An arginine on a strand of the target, a peptidase A2 domain-containing protein from Sinorhizobium, forms the site's only salt bridge with the starting nanobody. A short helix, further strands and several loops complete the site. All structures and binding effects here are computed estimates that await experimental confirmation.

Target: MSKEILMPKTLTLTRESDRDTIYIPIHVFDVGYTKSGELAAELDTGNDHTCIRQNVFDAIGLVADGRMIQVNGVTGGAAGRTARISIGIETANGHKIKISNHEVVVLPTMTCNVLFGRDMLEFFDVAITRGGTTVLTFD

Starting nanobody, numbered sequentially rather than by an antibody scheme: QVQLQESGGGLVQPGGSLRLSCAASGSVSSINAMGWYRQPPGKQREWVATINNKGIINYADSVKGRFAISRDNAKNTVYLQMNDLKPEDTAVYYCNALGWKDESWGQGTQVTVSS

The predicted pose of the binder on its target:
């Protein structure tokens, strides 16, 4: 008797140098999946919240209507407004991972489009290997 | 890399019109959206209008019905038609391009609405 081992849902990311930013291709949606945008998210385990620059919301037509919150980082704190969005990630086998109704912080300025913070560790494991490989594993 | 060049700013009387242009060059295939932002004297930069690569347009409430954004894909250029201009529209207007990983800004063009 033989069974195929069920392949885990993974996404393998590569970069030229171990010092380069880890970027994850994502879809950003409104909660109801009626509006969308496609871009890269930077993985930043030094940040406790997932943050999005306001102009991503402007481009998709989303509105941040939540509470004001202070986000702290290496350059000090910044004030942002919370919002609920959904996030899509496509794996190597074509599975579409959906992270629905997730709270993020919308900031007026940021050096990148989207920062995935430690809140995202609820949804996937991360293995960072020297030589430029990062593997995300989803349930 | 995307480079942005604004033009079309100037001095205009209240109720007048101006048309701003923003030409994009460089890695233009990576642009997800282009938009206009403005910085009034002594204030923070604020969003005005955005057109994305699917042709979806969004406006700030303060300019709806008076401003119109459009795009010429052949020239990689976006325009902002500004009608019924008011003194509070006085600002430096900046073009912004939203790319896959990051954003690019133009140098800005001054719009002054004064009687």
């Amino acid at each position: 008797m033989s069974k195929e081992i069920l392949m885990p849902k993974t996404l393998t990311l590569t970069r030229e140098s171990d010092r380069d930013t880890i970027y994850i291709p994502i879809h950003v949606f409104d909660v109801g999946y009626t509006k969308s945008g496609e871009l890269a998210a930077e993985l930043d385990t030094g940040n406790d919240h997932t943050c999005i620059r306001q102009n991503v919301f402007d481009a998709i037509g989303l509105v941040a209507d939540g509470r004001m919150i202070q986000v702290n980082g290496v350059t000090g704190g910044a004030a942002g407004r919370t919002a609920r969005i959904s996030i899509g990630i496509e794996t190597a086998n074509g599975h579409k991972i959906k992270i629905s109704n997730h709270e993020v912080v919308v900031l007026p300025t940021m050096t990148c489009n989207v920062l995935f913070g430690r809140d995202m560790l609820e949804f996937f494991d991360v293995a960072i290997t020297r030589g430029g490989t990062t593997v995300l594993t989803f349930d | 890399q995307v480079q942005l060049q604004e033009s079309g700013g100037g001095l205009v009387q209240p109720g007048g019109s101006l048309r701003l242009s923003c030409a994009a060059s460089g890695s233009v295939s990576s642009i997800n959206a282009m938009g206009w932002y403005r910085q009034p004297p002594g204030k923070q930069r604020e969003w005005v209008a955005t057109i994305n690569n699917k042709g979806i347009i969004n406006y700030a409430d303060s300019v709806k019905g008076r401003f119109a954004i459009s795009r010429d894909n052949a020239k990689n250029t976006v325009y902002l038609q500004m009608n019924d201009l008011k003194p509070e529209d006085t600002a430096v207007y900046y073009c912004n391009a939203l790319g896959w990983k990051d954003e690019s800004w133009g140098q800005g063009t001054q719009v002054t609405v004064s009687s």

The first candidate is W100->K/E103->Y, in CDR3. Binder W100 lies against target P25, E38, L39 and A40, while E103 pairs with target R53 and hydrogen-bonds to N55. The predicted binding verdict is strongly unfavorable. The binder cannot be placed reliably, so the loss of ring packing and the salt bridge is only a plausible cause.

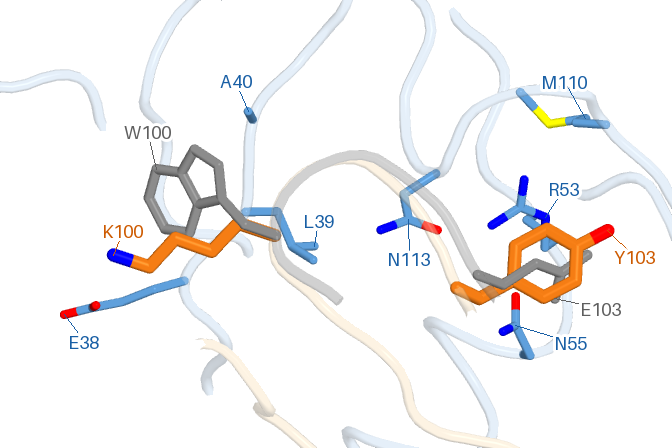
W100->K/E103->Y, with old side chains gray, new ones orange and target residues, including L39 and R53, blue. Each close-up shows one of several predicted models, with close polar atoms joined by dashes; the text follows the consensus of the predictions, so the two can differ.

In CDR2, N52->Y/K54->R replaces residues that hydrogen-bond to the target's A59 backbone and S36, respectively. The computed effect on binding is severely detrimental. Y52 meets target G37 and R54 pairs with E38, but binder Y37 and N96 lose their bonds to target D58 and N55, suggesting that the bulkier pair shifts the binder.

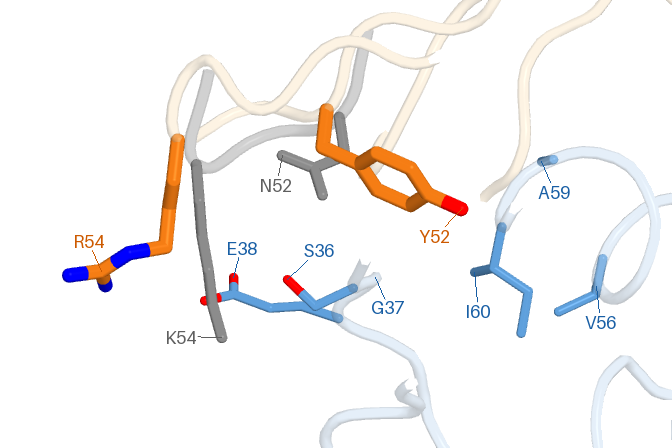
N52->Y/K54->R near target G37, E38 and A59, with the old binder laid onto the new pose.

L98->I/E103->D alters the binder's leucine on target V56 and its partner for R53. This variant is predicted to bind more tightly than the start and becomes the current lead. I98 rests on target N55, D103 keeps the glutamate's contacts, and binder K101 adds a backbone hydrogen bond to target N113. Together the edits may seat CDR3 better.

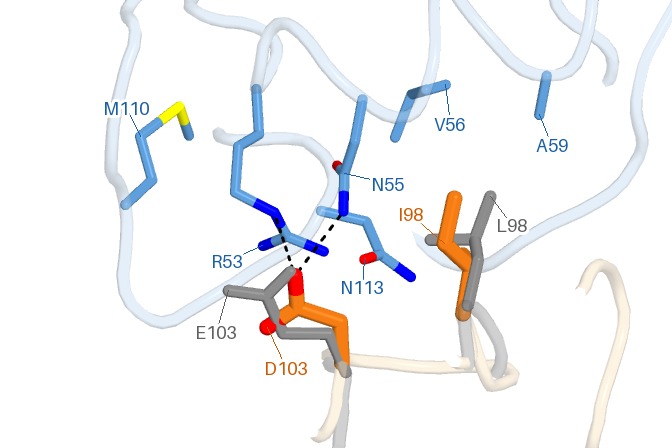
L98->I/E103->D beside target R53, N55 and V56.

N32->F/W100->Y changes a CDR1 residue bonded to the target's E38 backbone and the ring covering P25 and E38 to A40. The computed call is favorable, and both edits are kept. F32 contacts target G37, L39, A59 and I60, while Y100 retains the tryptophan's contacts except E38. Added nonpolar burial may explain the gain, though neither edit is tested alone.

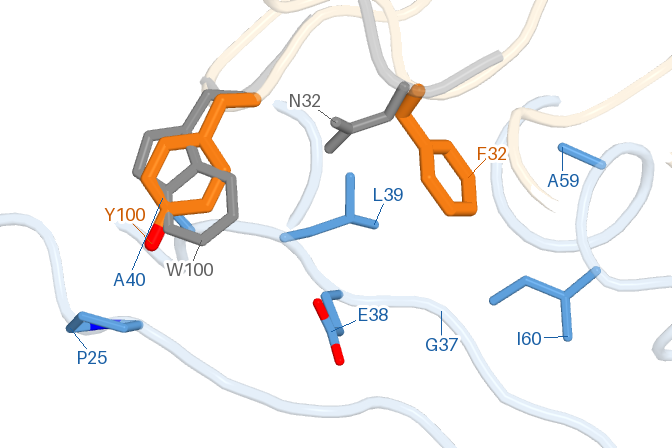
N32->F/W100->Y among target P25, L39, A59 and I60.

V28->I/N52->T/D103->E involves a valine with no stable contact, the asparagine bonded to target A59, and the aspartate engaging target R53 and N55. Predicted binding improves, and all three edits enter the current lead. I28 makes no lasting contact, T52 rests against A59, and E103 keeps both partners. Binder F32 reaches target S36, while binder K54 trades its hydrogen bond for packing against S36 and G37. A closer fit to that loop may contribute.

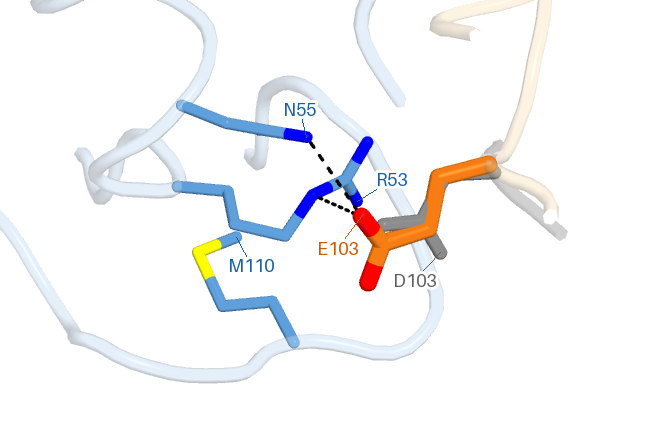
D103->E with target R53, N55 and M110.

I98->L/Y100->I replaces the isoleucine now on target N55 and V56 and the tyrosine over E38, L39 and A40. For this pair, the modelled verdict is strongly unfavorable. L98 keeps both neighbors and I100 keeps the backbone bonds, but I100 misses E38 and packing on target S36 is lost. A branched chain may cover this strand less well than a ring.

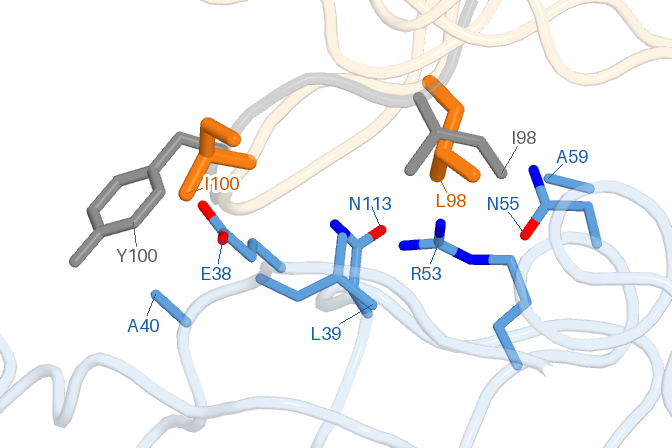
I98->L/Y100->I near target E38, L39, A40 and N55.

Y100->W/E103->D exchanges that same tyrosine and shortens the acid facing target R53 and N55. The predicted effect is neutral, so the current lead stands. W100 covers target P25, L39 and A40, and D103 preserves the salt bridge and hydrogen bond. Some packing on target S36 and G37 disappears, but conserving a ring and a carboxylate appears sufficient here.

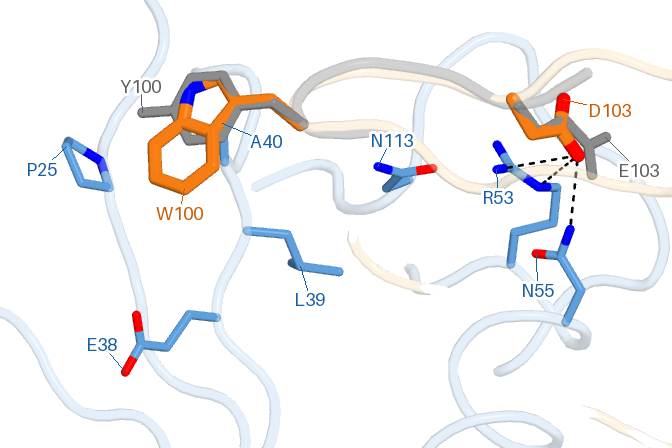
Y100->W/E103->D with target P25, L39, A40 and R53.

K54->G/I98->V/Y100->Q edits the binder's contacts with target S36 and G37, N55 and V56, and E38 to A40, respectively. The computed call is heavily unfavorable. G54 has no stable partner, V98 only grazes the target, and Q100 retains just its backbone bonds. Losing packing in three places probably accounts for the drop.

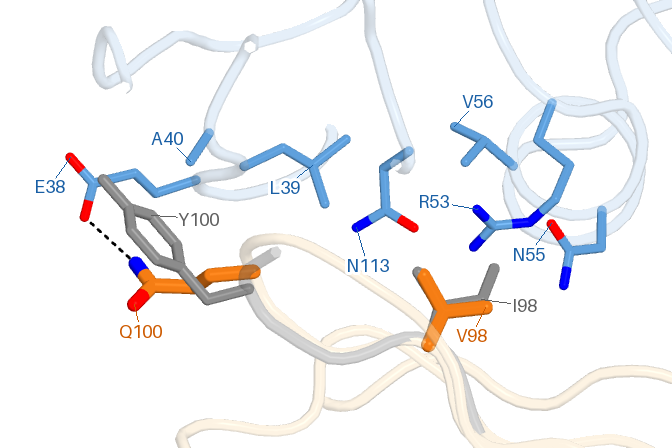
I98->V/Y100->Q beside target L39, A40, N55 and V56.

F32->N/I98->L/D102->G alters the ring on target S36, G37 and L39, the isoleucine on N55 and V56, and an aspartate skimming R53, T111 and N113. Predicted binding worsens sharply. N32 bonds to the target's E38 backbone again, L98 keeps only V56, and G102 stays marginal. The restored hydrogen bond seems a poor exchange for the lost packing.

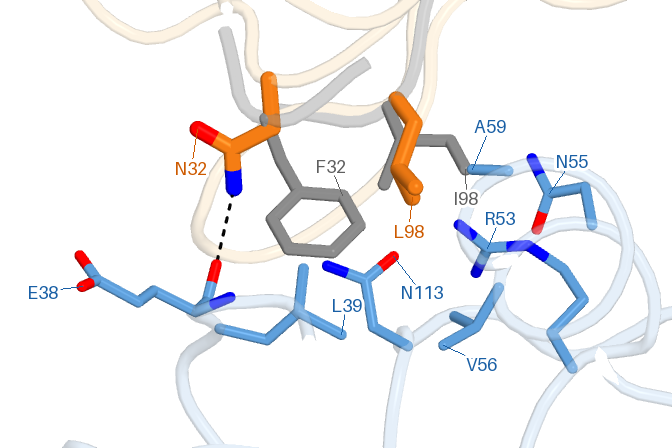
F32->N/I98->L near target E38, L39, N55 and V56.

In I56->F/E103->M, the binder's isoleucine only brushes target D30 and A59, while its glutamate engages R53 and N55. This variant is expected to bind less tightly than the current lead. F56 finds no lasting contact, and binder K101 loses its backbone pairing with target N113. M103 still touches R53 but makes neither polar interaction, a likely cost of removing the carboxylate.

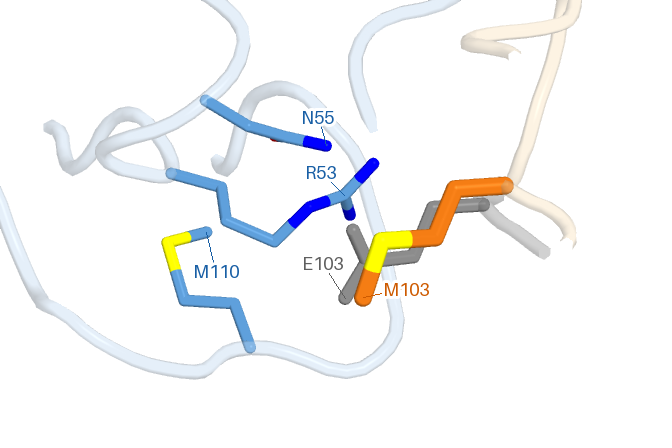
E103->M with target R53, N55 and M110.

T52->S/I98->L/Y100->S changes residues resting on target A59, on N55 and V56, and on E38 to A40. Here the predicted verdict is strongly unfavorable. L98 holds its contacts, but S52 scarcely reaches A59, and S100 keeps only L39 and its backbone bonds. Binder Y37 also loses its bond to target D58. The serines may leave too much surface uncovered.

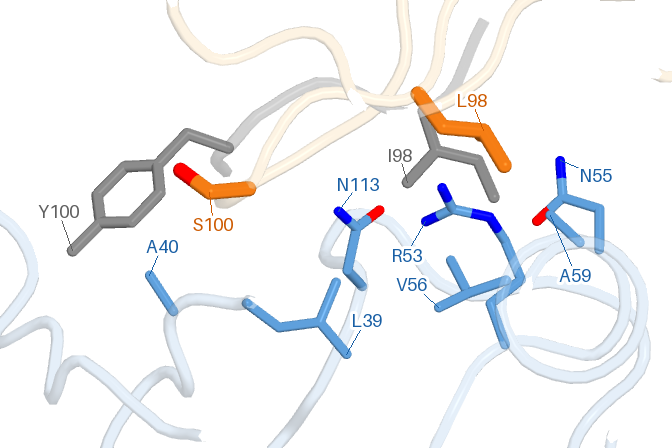
I98->L/Y100->S among target L39, A40, N55 and V56.

G99->L/Y100->W enlarges a glycine whose backbone bonds to target N113 and the tyrosine over E38 to A40. The modelled effect on binding is neutral, and neither edit is kept. L99 preserves the backbone bond, and W100 extends to target Y23 and P25. The contacts do not explain why this wider coverage brings no gain.

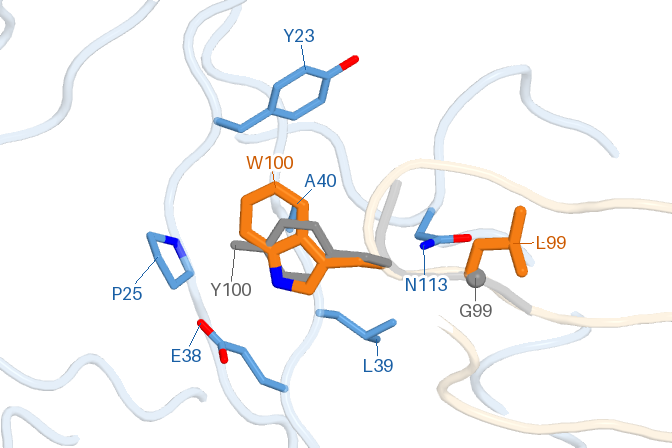
G99->L/Y100->W with target Y23, P25, L39 and N113.

F32->A/N58->E replaces the ring on target S36, G37 and L39, and an asparagine that bonds to the target's A59 backbone and touches G61. The variant is predicted to bind far less tightly than the current lead. Neither new residue makes stable contact. Alanine is probably too short, and glutamate cannot donate a hydrogen bond to a backbone carbonyl.

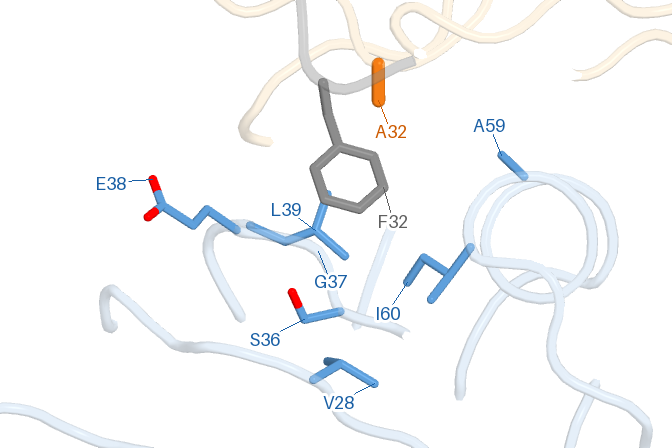
F32->A facing target S36, G37 and L39.

F32->L/N58->D edits the same ring by target L39 and the same amide by A59. The computed call is unfavorable, though less severely. L32 settles on target A59 and I60, the new aspartate has no stable partner, and binder Y37 and W47 lose hold of target D58. Leucine may partly replace the ring, while an added acid may suit this acidic helix poorly.

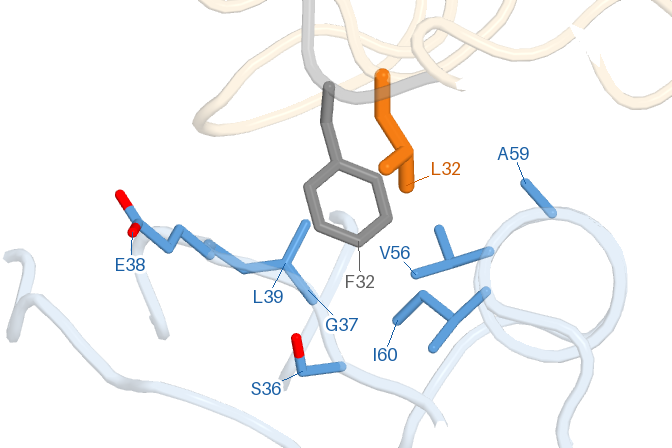
F32->L near target L39, A59 and I60.

I98->M/G99->R changes the isoleucine on target N55 and V56 and the glycine bonded to N113. Modelled binding worsens greatly. Both new residues keep those contacts, so the local picture offers no explanation. Packing on target S36 and the bond from binder Y37 to target D58 are lost, hinting at a shifted pose.

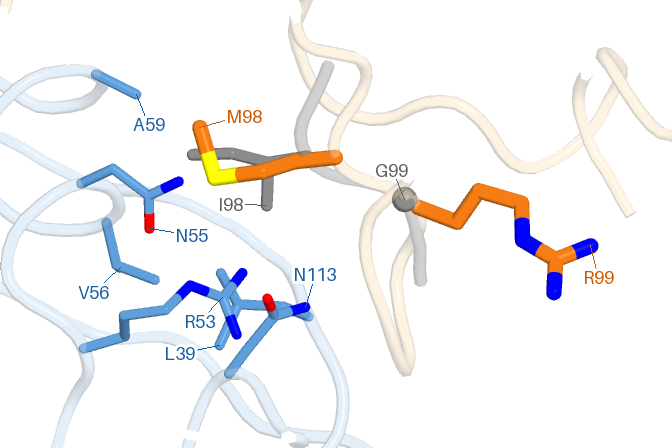
I98->M/G99->R beside target N55, V56 and N113.

The best design overall is the fifth candidate, which differs from the start by V28->I/N32->F/N52->T/L98->I/W100->Y and is predicted to bind far more tightly.

Final sequence: QVQLQESGGGLVQPGGSLRLSCAASGSISSIFAMGWYRQPPGKQREWVATITNKGIINYADSVKGRFAISRDNAKNTVYLQMNDLKPEDTAVYYCNAIGYKDESWGQGTQVTVSS

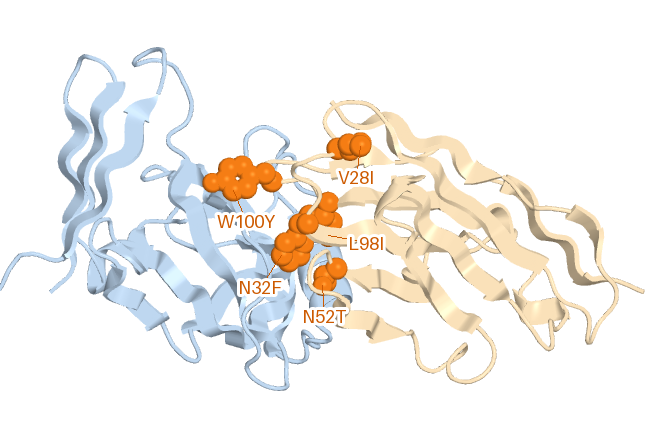
The final complex, with the target pale blue, the binder pale orange and side chains that differ from the start as orange spheres.

Against this target, the predictions favor an aromatic residue, tyrosine or tryptophan, at binder position 100 over target L39 and A40, supported by CDR3 backbone bonds to A40 and N113. They also favor phenylalanine at 32 beside target G37 and L39, and either glutamate or aspartate at 103 for target R53 and N55. Along the target helix, the preferred design places compact, branched I98 and T52, with hydrogen bonds from binder Y37, N58 and N96 and packing from binder W47 and T50.

Predicted binding suffers in candidates with a nonaromatic residue at binder position 100, a smaller one at 32, an uncharged one at 103 or an acid at 58, and with the pairs Y52/R54 or M98/R99. Every candidate combines edits, so each single-position preference remains an inference.